A tryptophan on one helix of this target, a MarR family DNA-binding transcriptional regulator from Glycomyces, sits in a nonpolar patch beside a methionine, a leucine and a valine. Elsewhere the site is polar and rich in arginine. A 90-residue minibinder meets both regions with its second and third helices.

Target sequence: MSDAAPWLDDEEMATWLAFVSLVSRLPNALDGQVRTDAGLSYFEYTVLVVLEHAEDRTMRMSDLAYLANGSLSRLSHVARRLEKEGFIRRFACPTDGRSTLAALTEDGLQKLAEAAPGHVKLVRALVFDELTRDEMRQLGELSKRMLDRINP

Starting binder sequence: SKQEVIDGFLAFIQGQLDKLAAAAKKYPDHDSVKARVDEAVEVTNAFKGQYLFLAAGSDEAKARELAKFYAGLVKEKVDYKLKVIKELTQ

Backbone model:
Amino acid sequence: MSDAAPWLDDEEMATWLAFVSLVSRLPNALDGQVRTDAGLSYFEYTVLVVLEHAEDRTMRMSDLAYLANGSLSRLSHVARRLEKEGFIRRFACPTDGRSTLAALTEDGLQKLAEAAPGHVKLVRALVFDELTRDEMRQLGELSKRMLDRINP
Amino acid sequence: SKQEVIDGFLAFIQGQLDKLAAAAKKYPDHDSVKARVDEAVEVTNAFKGQYLFLAAGSDEAKARELAKFYAGLVKEKVDYKLKVIKELTQ
């Protein structure tokens, strides 16, 4: 491997490719589970979860897109479906008419309750069952460090 | 040459983007299809950028290995999304 300053060495490259493979494949596995168990895409599921934890289960669409790790365009398409299904509702922000709020409905909350047990079971099987407690804590710390560089 | 490897990869990526565009065009008013196409396009372009960065610092053999790796991840993602789109539209 070249020793040029900006390039990854062999060990760094192997680690990077393993990490990229995980980041690429994990969402597909999670999507398959929530689609089978609840008829939701993983992104739709994530939107409902973020809203569940929001104050009054309500959030600006722009904040929701950010927290659900998607673009506003992608969220807009998903929100139309979720609202049609009765899982969320959207309305103009009372204090800023240019902003749209999304709120989780009772039906949306019930849909989450339907999807969540299978989701937790899969997350344990894919990630946590294979880790020691020290590895789990390290994964959390490493992930937080990387996220702090992305979202300072 | 390394440039021929890179050009082949970029042609493959464009083929994948064209498949996604065709799916979106076929179902222009389908929100779930649009959302899945948008995600796949975002991921595909991100992997394209990652490949180009790593290939710039690599010899031809490594650039070829990286092209296979990233093309494989893109193909897997796009194939999955197209499969789901087919299921959604039947």
């Amino acid at each position: 491997m070249s020793d040029a300053a900006p390039w990854l060495d062999d060990e760094e490259m192997a680690t990077w490719l393993a990490f990229v493979s995980l980041v690429s494949r994990l969402p597909n596995a999670l999507d398959g589970q929530v689609r089978t168990d609840a008829g939701l895409s993983y992104f739709e599921y994530t939107v409902l979860v973020v809203l569940e934890h929001a104050e009054d289960r309500t959030m600006r669409m722009s904040d929701l897109a950010y927290l659900a790790n998607g673009s506003l365009s992608r969220l807009s398409h998903v929100a139309r479906r979720l609202e049609k299904e009765g899982f969320i509702r959207r309305f103009a922000c009372p204090t800023d008419g240019r902003s749209t709020l999304a709120a989780l409905t009772e039906d949306g909350l019930q849909k989450l309750a339907e999807a969540a047990p299978g989701h937790v079971k899969l997350v344990r099987a894919l990630v946590f069952d294979e880790l020691t407690r020290d590895e789990m804590r390290q994964l959390g710390e490493l992930s937080k460090r990387m996220l702090d560089r992305i979202n300072p | 040459s390394k440039q021929e490897v890179i050009d082949g990869f970029l042609a493959f990526i464009q083929g994948q983007l064209d498949k996604l565009a065709a799916a979106a065009k076929k179902y222009p008013d389908h929100d779930s299809v649009k959302a899945r196409v948008d995600e796949a396009v975002e991921v595909t372009n991100a992997f394209k950028g990652q490949y180009l960065f790593l290939a710039a610092g690599s010899d031809e053999a490594k650039a070829r290995e990286l092209a296979k790796f990233y093309a494989g991840l893109v193909k897997e993602k796009v194939d999955y999304k197209l499969k789901v789109i087919k299921e959604l539209t039947q």

All structures and effects on binding described here are computed predictions, not measurements. Each round changes the best design so far, called the reference, and is compared with it.

## Round 1: position 70

Changing Y to M at position 70 is predicted to weaken binding greatly. From helix 3, the tyrosine hydrogen-bonds to the target's W16 and rests against its L17. Methionine has neither the ring nor the hydroxyl, which may explain the loss, but the variant cannot be placed reliably on the target, so its contacts are unknown.

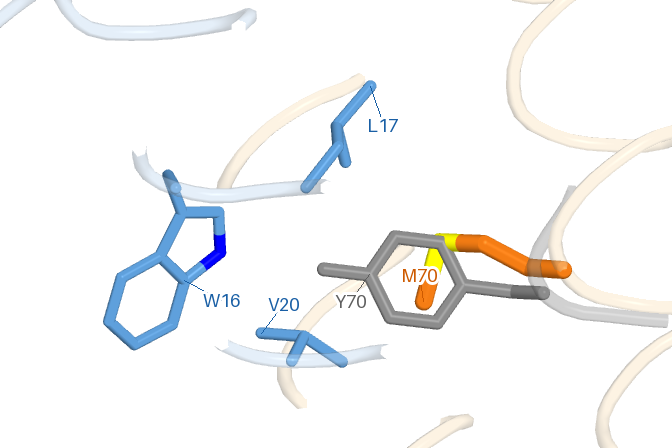
Y to M at position 70, overlaid on the earlier design's pose, with the old side chain gray, the new one orange and target residues W16, L17 and V20 blue. Only one of the repeated predictions is pictured each time, with dashes for its possible hydrogen bonds; a bond that most other predictions lack is treated as absent in the text.

## Round 2: position 34

With K to Q at position 34, the modelled interface improves, and the variant becomes the reference. Either side chain on helix 2 lies against the target's H77, but binder D31 now hydrogen-bonds to that histidine, and binder E42 gains a salt bridge to target R74. Removing a positive charge plausibly suits this arginine-rich stretch.

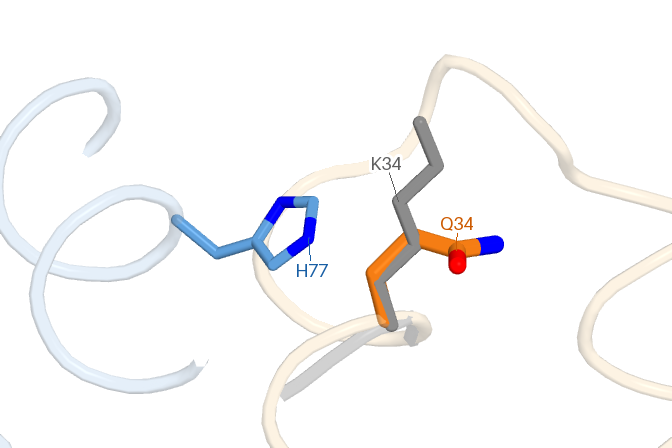
K to Q at position 34, beside target H77.

## Round 3: position 35

The change of A to G at position 35 underperforms in silico. Alanine grazes the target's R74, H77 and V78, whereas glycine no longer reaches V78. Binder Y80 gains a hydrogen bond to target R35, but binder D31 loses hold of H77 and binder E42 loses its bridge to R74. Glycine's flexibility may unsettle helix 2.

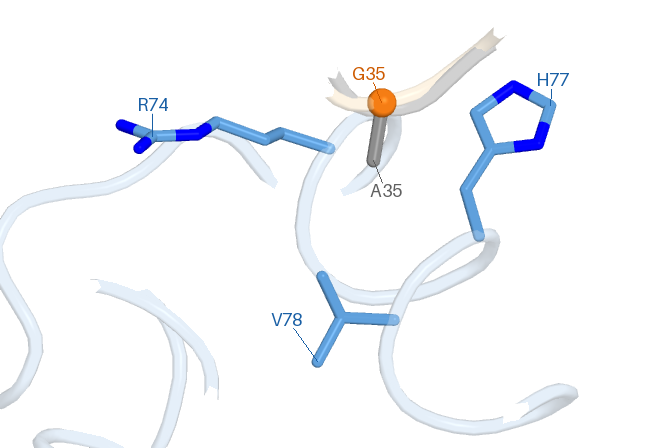
A to G at position 35, with target R74, H77 and V78.

## Round 4: position 53

Changing F to A at position 53 is predicted to be beneficial and is carried forward. The phenylalanine on helix 2 leans on W7 in a target loop, which alanine only brushes, and binder Y80 gains a hydrogen bond to target R35. The local contacts do not explain why the smaller residue is favored.

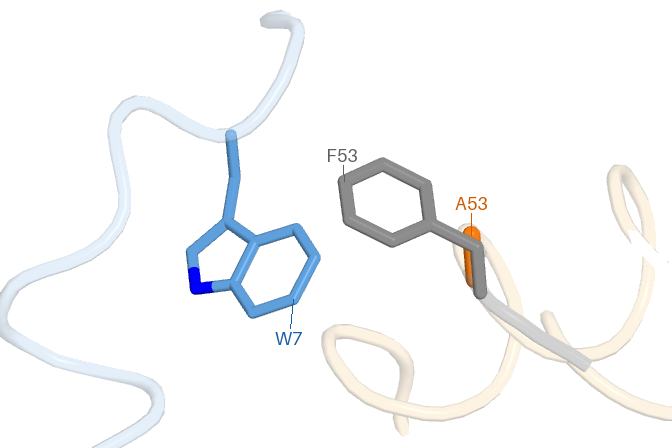
F to A at position 53, next to target W7.

## Round 5: position 35

The modelled interface deteriorates sharply with A to Y at position 35. Where alanine makes only glancing contact, tyrosine presses against the target's F43, R74 and V78, and binder D38 loses its hydrogen bond to target S73. Taken with the glycine result, this suggests a need for a small residue that also supports the helix.

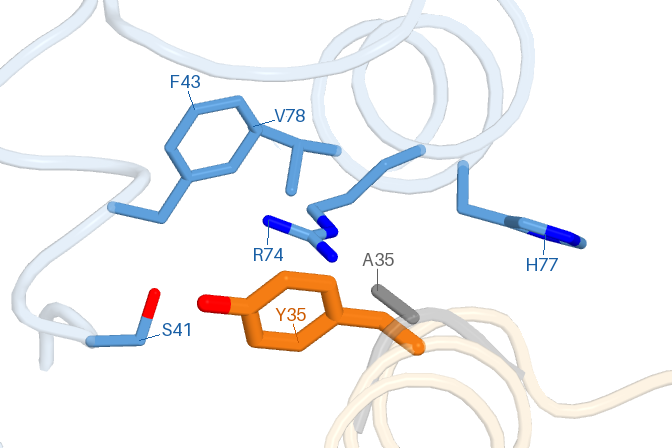
A to Y at position 35, among target S41, F43, R74, H77 and V78.

## Round 6: position 77

A change of K to D at position 77 is predicted to strengthen binding, giving a new reference. Both residues hydrogen-bond from helix 3 to the target's N28, so the contacts offer no clear cause. One possibility is that a negative charge better complements a target helix bearing R25 and R35.

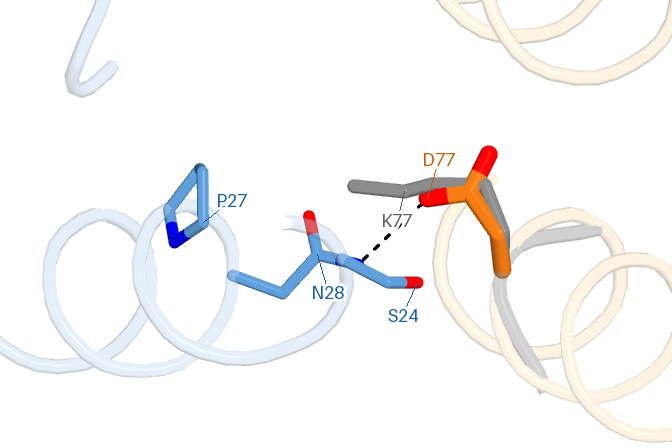
K to D at position 77, with target S24, P27 and N28.

## Round 7: position 66

Changing L to M at position 66 is predicted to be neutral, so leucine stays. This helix 3 position shifts its contact from the target's L17 to its M13, while binder L54 loses touch with M13. Nonpolar contact appears to be rearranged without net benefit.

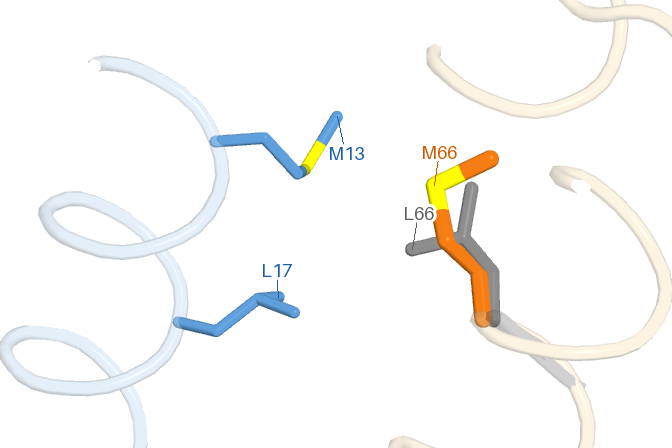
L to M at position 66, near target M13 and L17.

## Round 8: positions 31, 42, 50 and 54

Together, D to T at position 31, E to D at position 42, Q to S at position 50 and L to G at position 54 are predicted to be strongly deleterious. Threonine stays against the target's H77 and R80 but lacks aspartate's hydrogen bond and salt bridge to them.

The other new residues, all shorter, make no lasting target contact. Position 42 gives up target S71 and R74, position 50 its faint contact with W16 and V20, and position 54 its contact with M13. Binder Y70 also loses its hydrogen bond to target W16. The blame cannot be assigned to any single change.

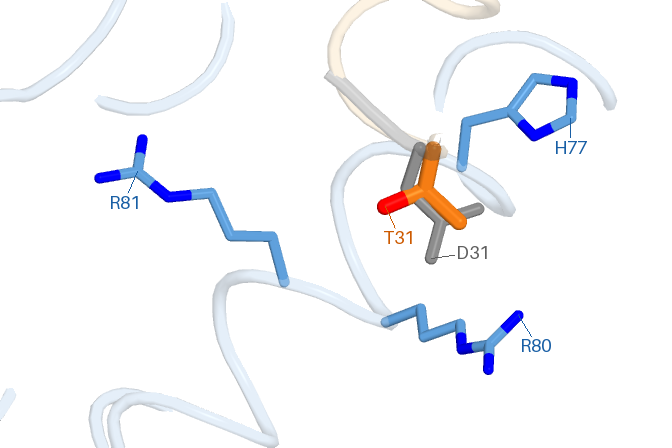
D to T at position 31, with target H77, R80 and R81.

## Round 9: position 31

On its own, D to S at position 31 is predicted to weaken binding. Serine still touches the target's H77, but the hydrogen bond to it disappears, as does all contact with target R80. The likely missing piece is the carboxylate, which can accept a hydrogen bond while pairing with arginine.

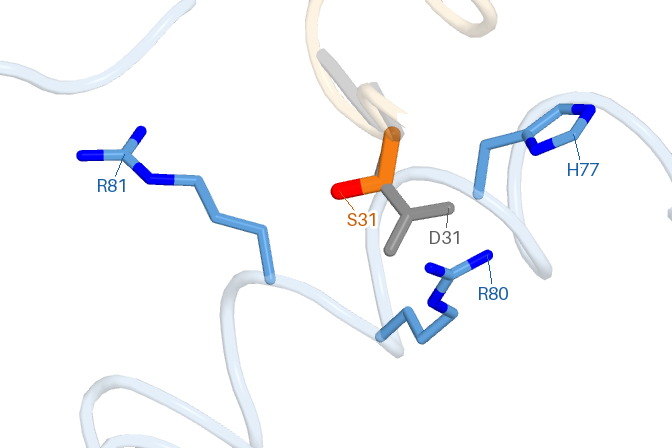
D to S at position 31, with target H77, R80 and R81.

## Round 10: position 57

The modelled interface holds level with G to P at position 57, and the reference stands. Proline, on helix 2, sits against the target's W7, which glycine hardly reaches. As at position 53, fuller contact with this tryptophan brings no evident reward.

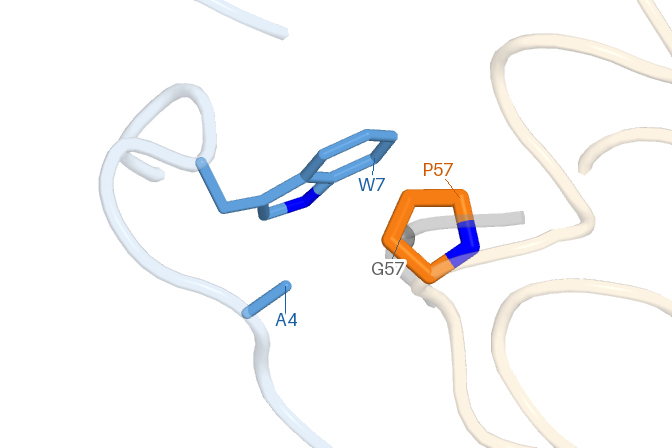
G to P at position 57, near target A4 and W7.

## Round 11: position 30

Changing H to N at position 30 makes little difference in silico and is not kept. Neither side chain in this binder loop engages the target consistently, which probably accounts for the tolerance.

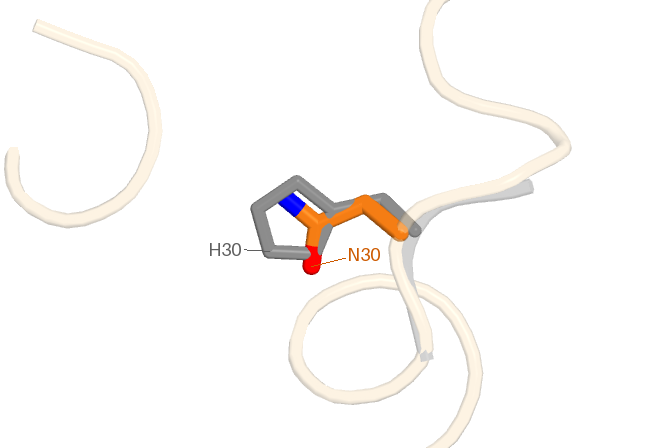
H to N at position 30, with no target residue close enough to draw.

## Round 12: positions 34, 73, 76 and 84

A variant combining Q to H at position 34, L to I at position 73, E to W at position 76 and V to Q at position 84 underperforms by a wide margin in silico. Histidine keeps the contact with target H77. Leucine rests firmly on target S24, whereas isoleucine only skims V20, S21 and S24. Tryptophan covers target R25 and N28 but forfeits glutamate's salt bridge to R25, and glutamine adds a hydrogen bond to the existing contact with target R35.

Elsewhere, binder K81 gains a hydrogen bond to N28, binder Y80 loses its bond to R35, and binder L54 leaves target M13. The lost charge pair and looser fit of helix 3 are plausible causes, though neither is tested alone.

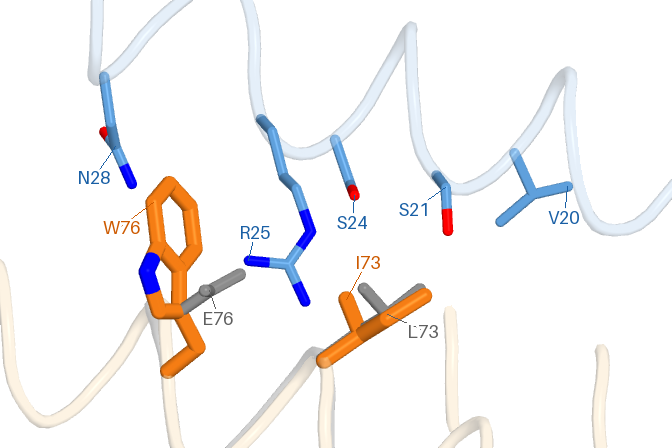
L to I at position 73 and E to W at position 76, with target V20, S21, S24, R25 and N28.

## Round 13: positions 36, 38, 47 and 89

The combination of R to Y at position 36, D to E at position 38, F to L at position 47 and T to V at position 89 outperforms the reference in silico and replaces it. The arginine forms a salt bridge with the target's D31 but sits near the like charge of its R35. Tyrosine removes that charge, hydrogen-bonds to target D31 and also contacts target S41. The longer glutamate keeps aspartate's hydrogen bond to target S73, adds bonds to H77 and the backbone of R74, and lies along S73 and R74.

Leucine meets target V20 and S24 more lightly than phenylalanine, and position 89 has no stable target contact either way. Binder K81 gains a hydrogen bond to target N28, while binder E39 loses its salt bridge to R74 and binder Y80 its bond to R35. Positions 36 and 38 offer attractive explanations, but the gain belongs to the whole set.

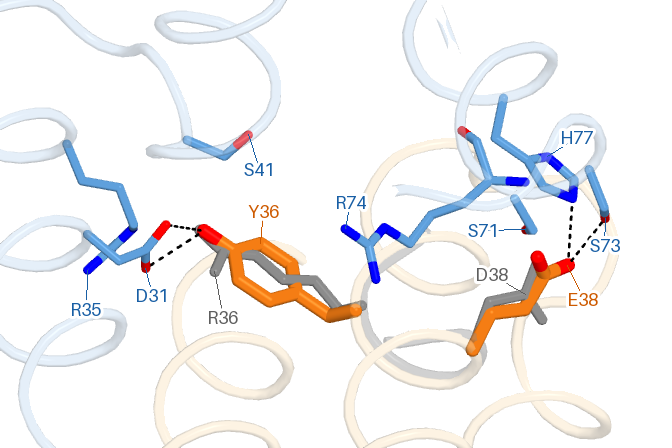
D to E at position 38 and R to Y at position 36, with target D31, R35, S41, S71, S73, R74 and H77.

## Round 14: position 39

Predicted binding is about the same after E to D at position 39, so glutamate remains. Both touch the target's R74. Aspartate adds a salt bridge to it, but binder E42 loses its own, and binder K81 loses its hydrogen bond to target N28. The arginine seems simply to trade partners.

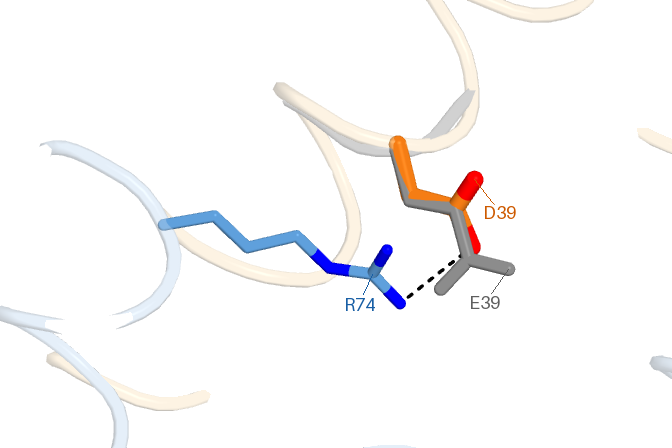
E to D at position 39, beside target R74.

## Round 15: position 57

On the current reference, G to P at position 57 is again predicted to be neutral and is left out. Proline once more turns a marginal contact with target W7 into a closer one, without apparent advantage.

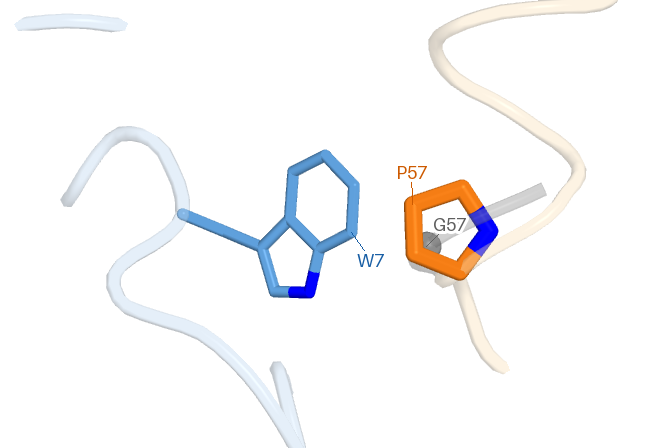
G to P at position 57, beside target W7.

## Round 16: position 42

Changing E to G at position 42 leaves the modelled interface about as good, and the reference is retained. The salt bridge from this position to target R74 vanishes, but binder E39 forms one instead. Binder E38 also exchanges its hydrogen bond to target H77 for one to S71. Neighboring acids appear able to cover for each other.

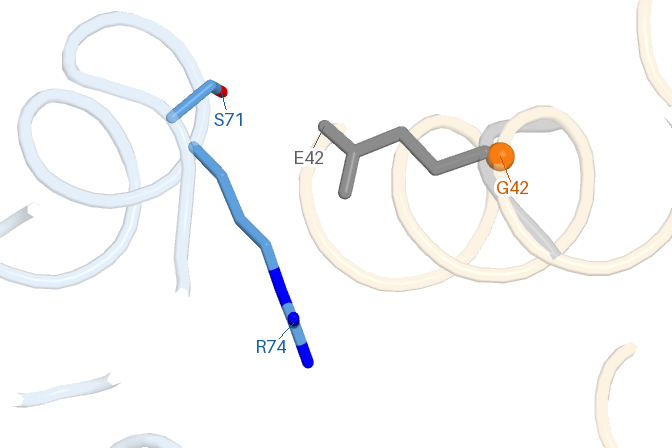
E to G at position 42, with target S71 and R74.

## Round 17: position 32

The change of S to W at position 32 is predicted to be neutral and is not adopted. Serine, on helix 2, scarcely reaches the target's E44 and R81. Tryptophan spreads across target R35, G39, L40, S41, E44 and R81 and hydrogen-bonds to E44. Binder Y80 regains its bond to R35, while binder Y36 loses contact with S41. Why so much added contact yields no gain is unclear.

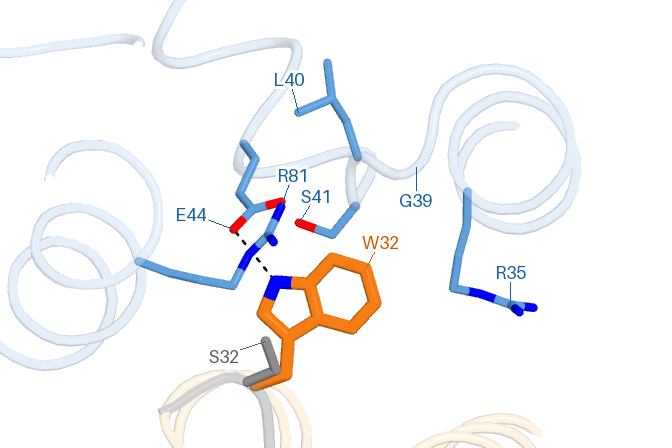
S to W at position 32, among target R35, G39, L40, S41, E44 and R81.

## The design and its target

The best design overall comes from round 13 and far outperforms the start in silico, with a confidently predicted interface. It differs from the start by carrying Q34, Y36, E38, L47, A53, D77 and V89.

Final binder sequence: SKQEVIDGFLAFIQGQLDKLAAAAKKYPDHDSVQAYVEEAVEVTNALKGQYLALAAGSDEAKARELAKFYAGLVKEDVDYKLKVIKELVQ

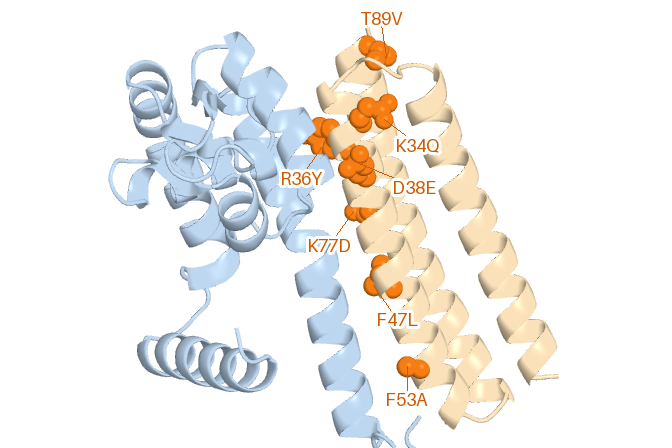
The whole final complex, with the target pale blue, the binder pale orange and side chains that differ from the start as orange spheres.

On binder helix 3, the predictions favor tyrosine at position 70 against the target's W16 and L17, and aspartate over lysine at 77 beside its N28. The best model also keeps binder L66, F69 and L73 as a nonpolar face, Y80 bonded to target D31, and E76 and E87 paired with target R25 and R35, though their individual importance is not established.

On helix 2, they favor aspartate at 31 for target H77 and R80, neutral glutamine at 34, and alanine at 35 and 53. Tyrosine at 36 and glutamate at 38 are favored as part of a set, and an acid at either 39 or 42 seems sufficient for target R74. The predictions argue against methionine at 70, serine at 31, and glycine or tyrosine at 35, and they give no reason to add bulk merely to touch more of the target.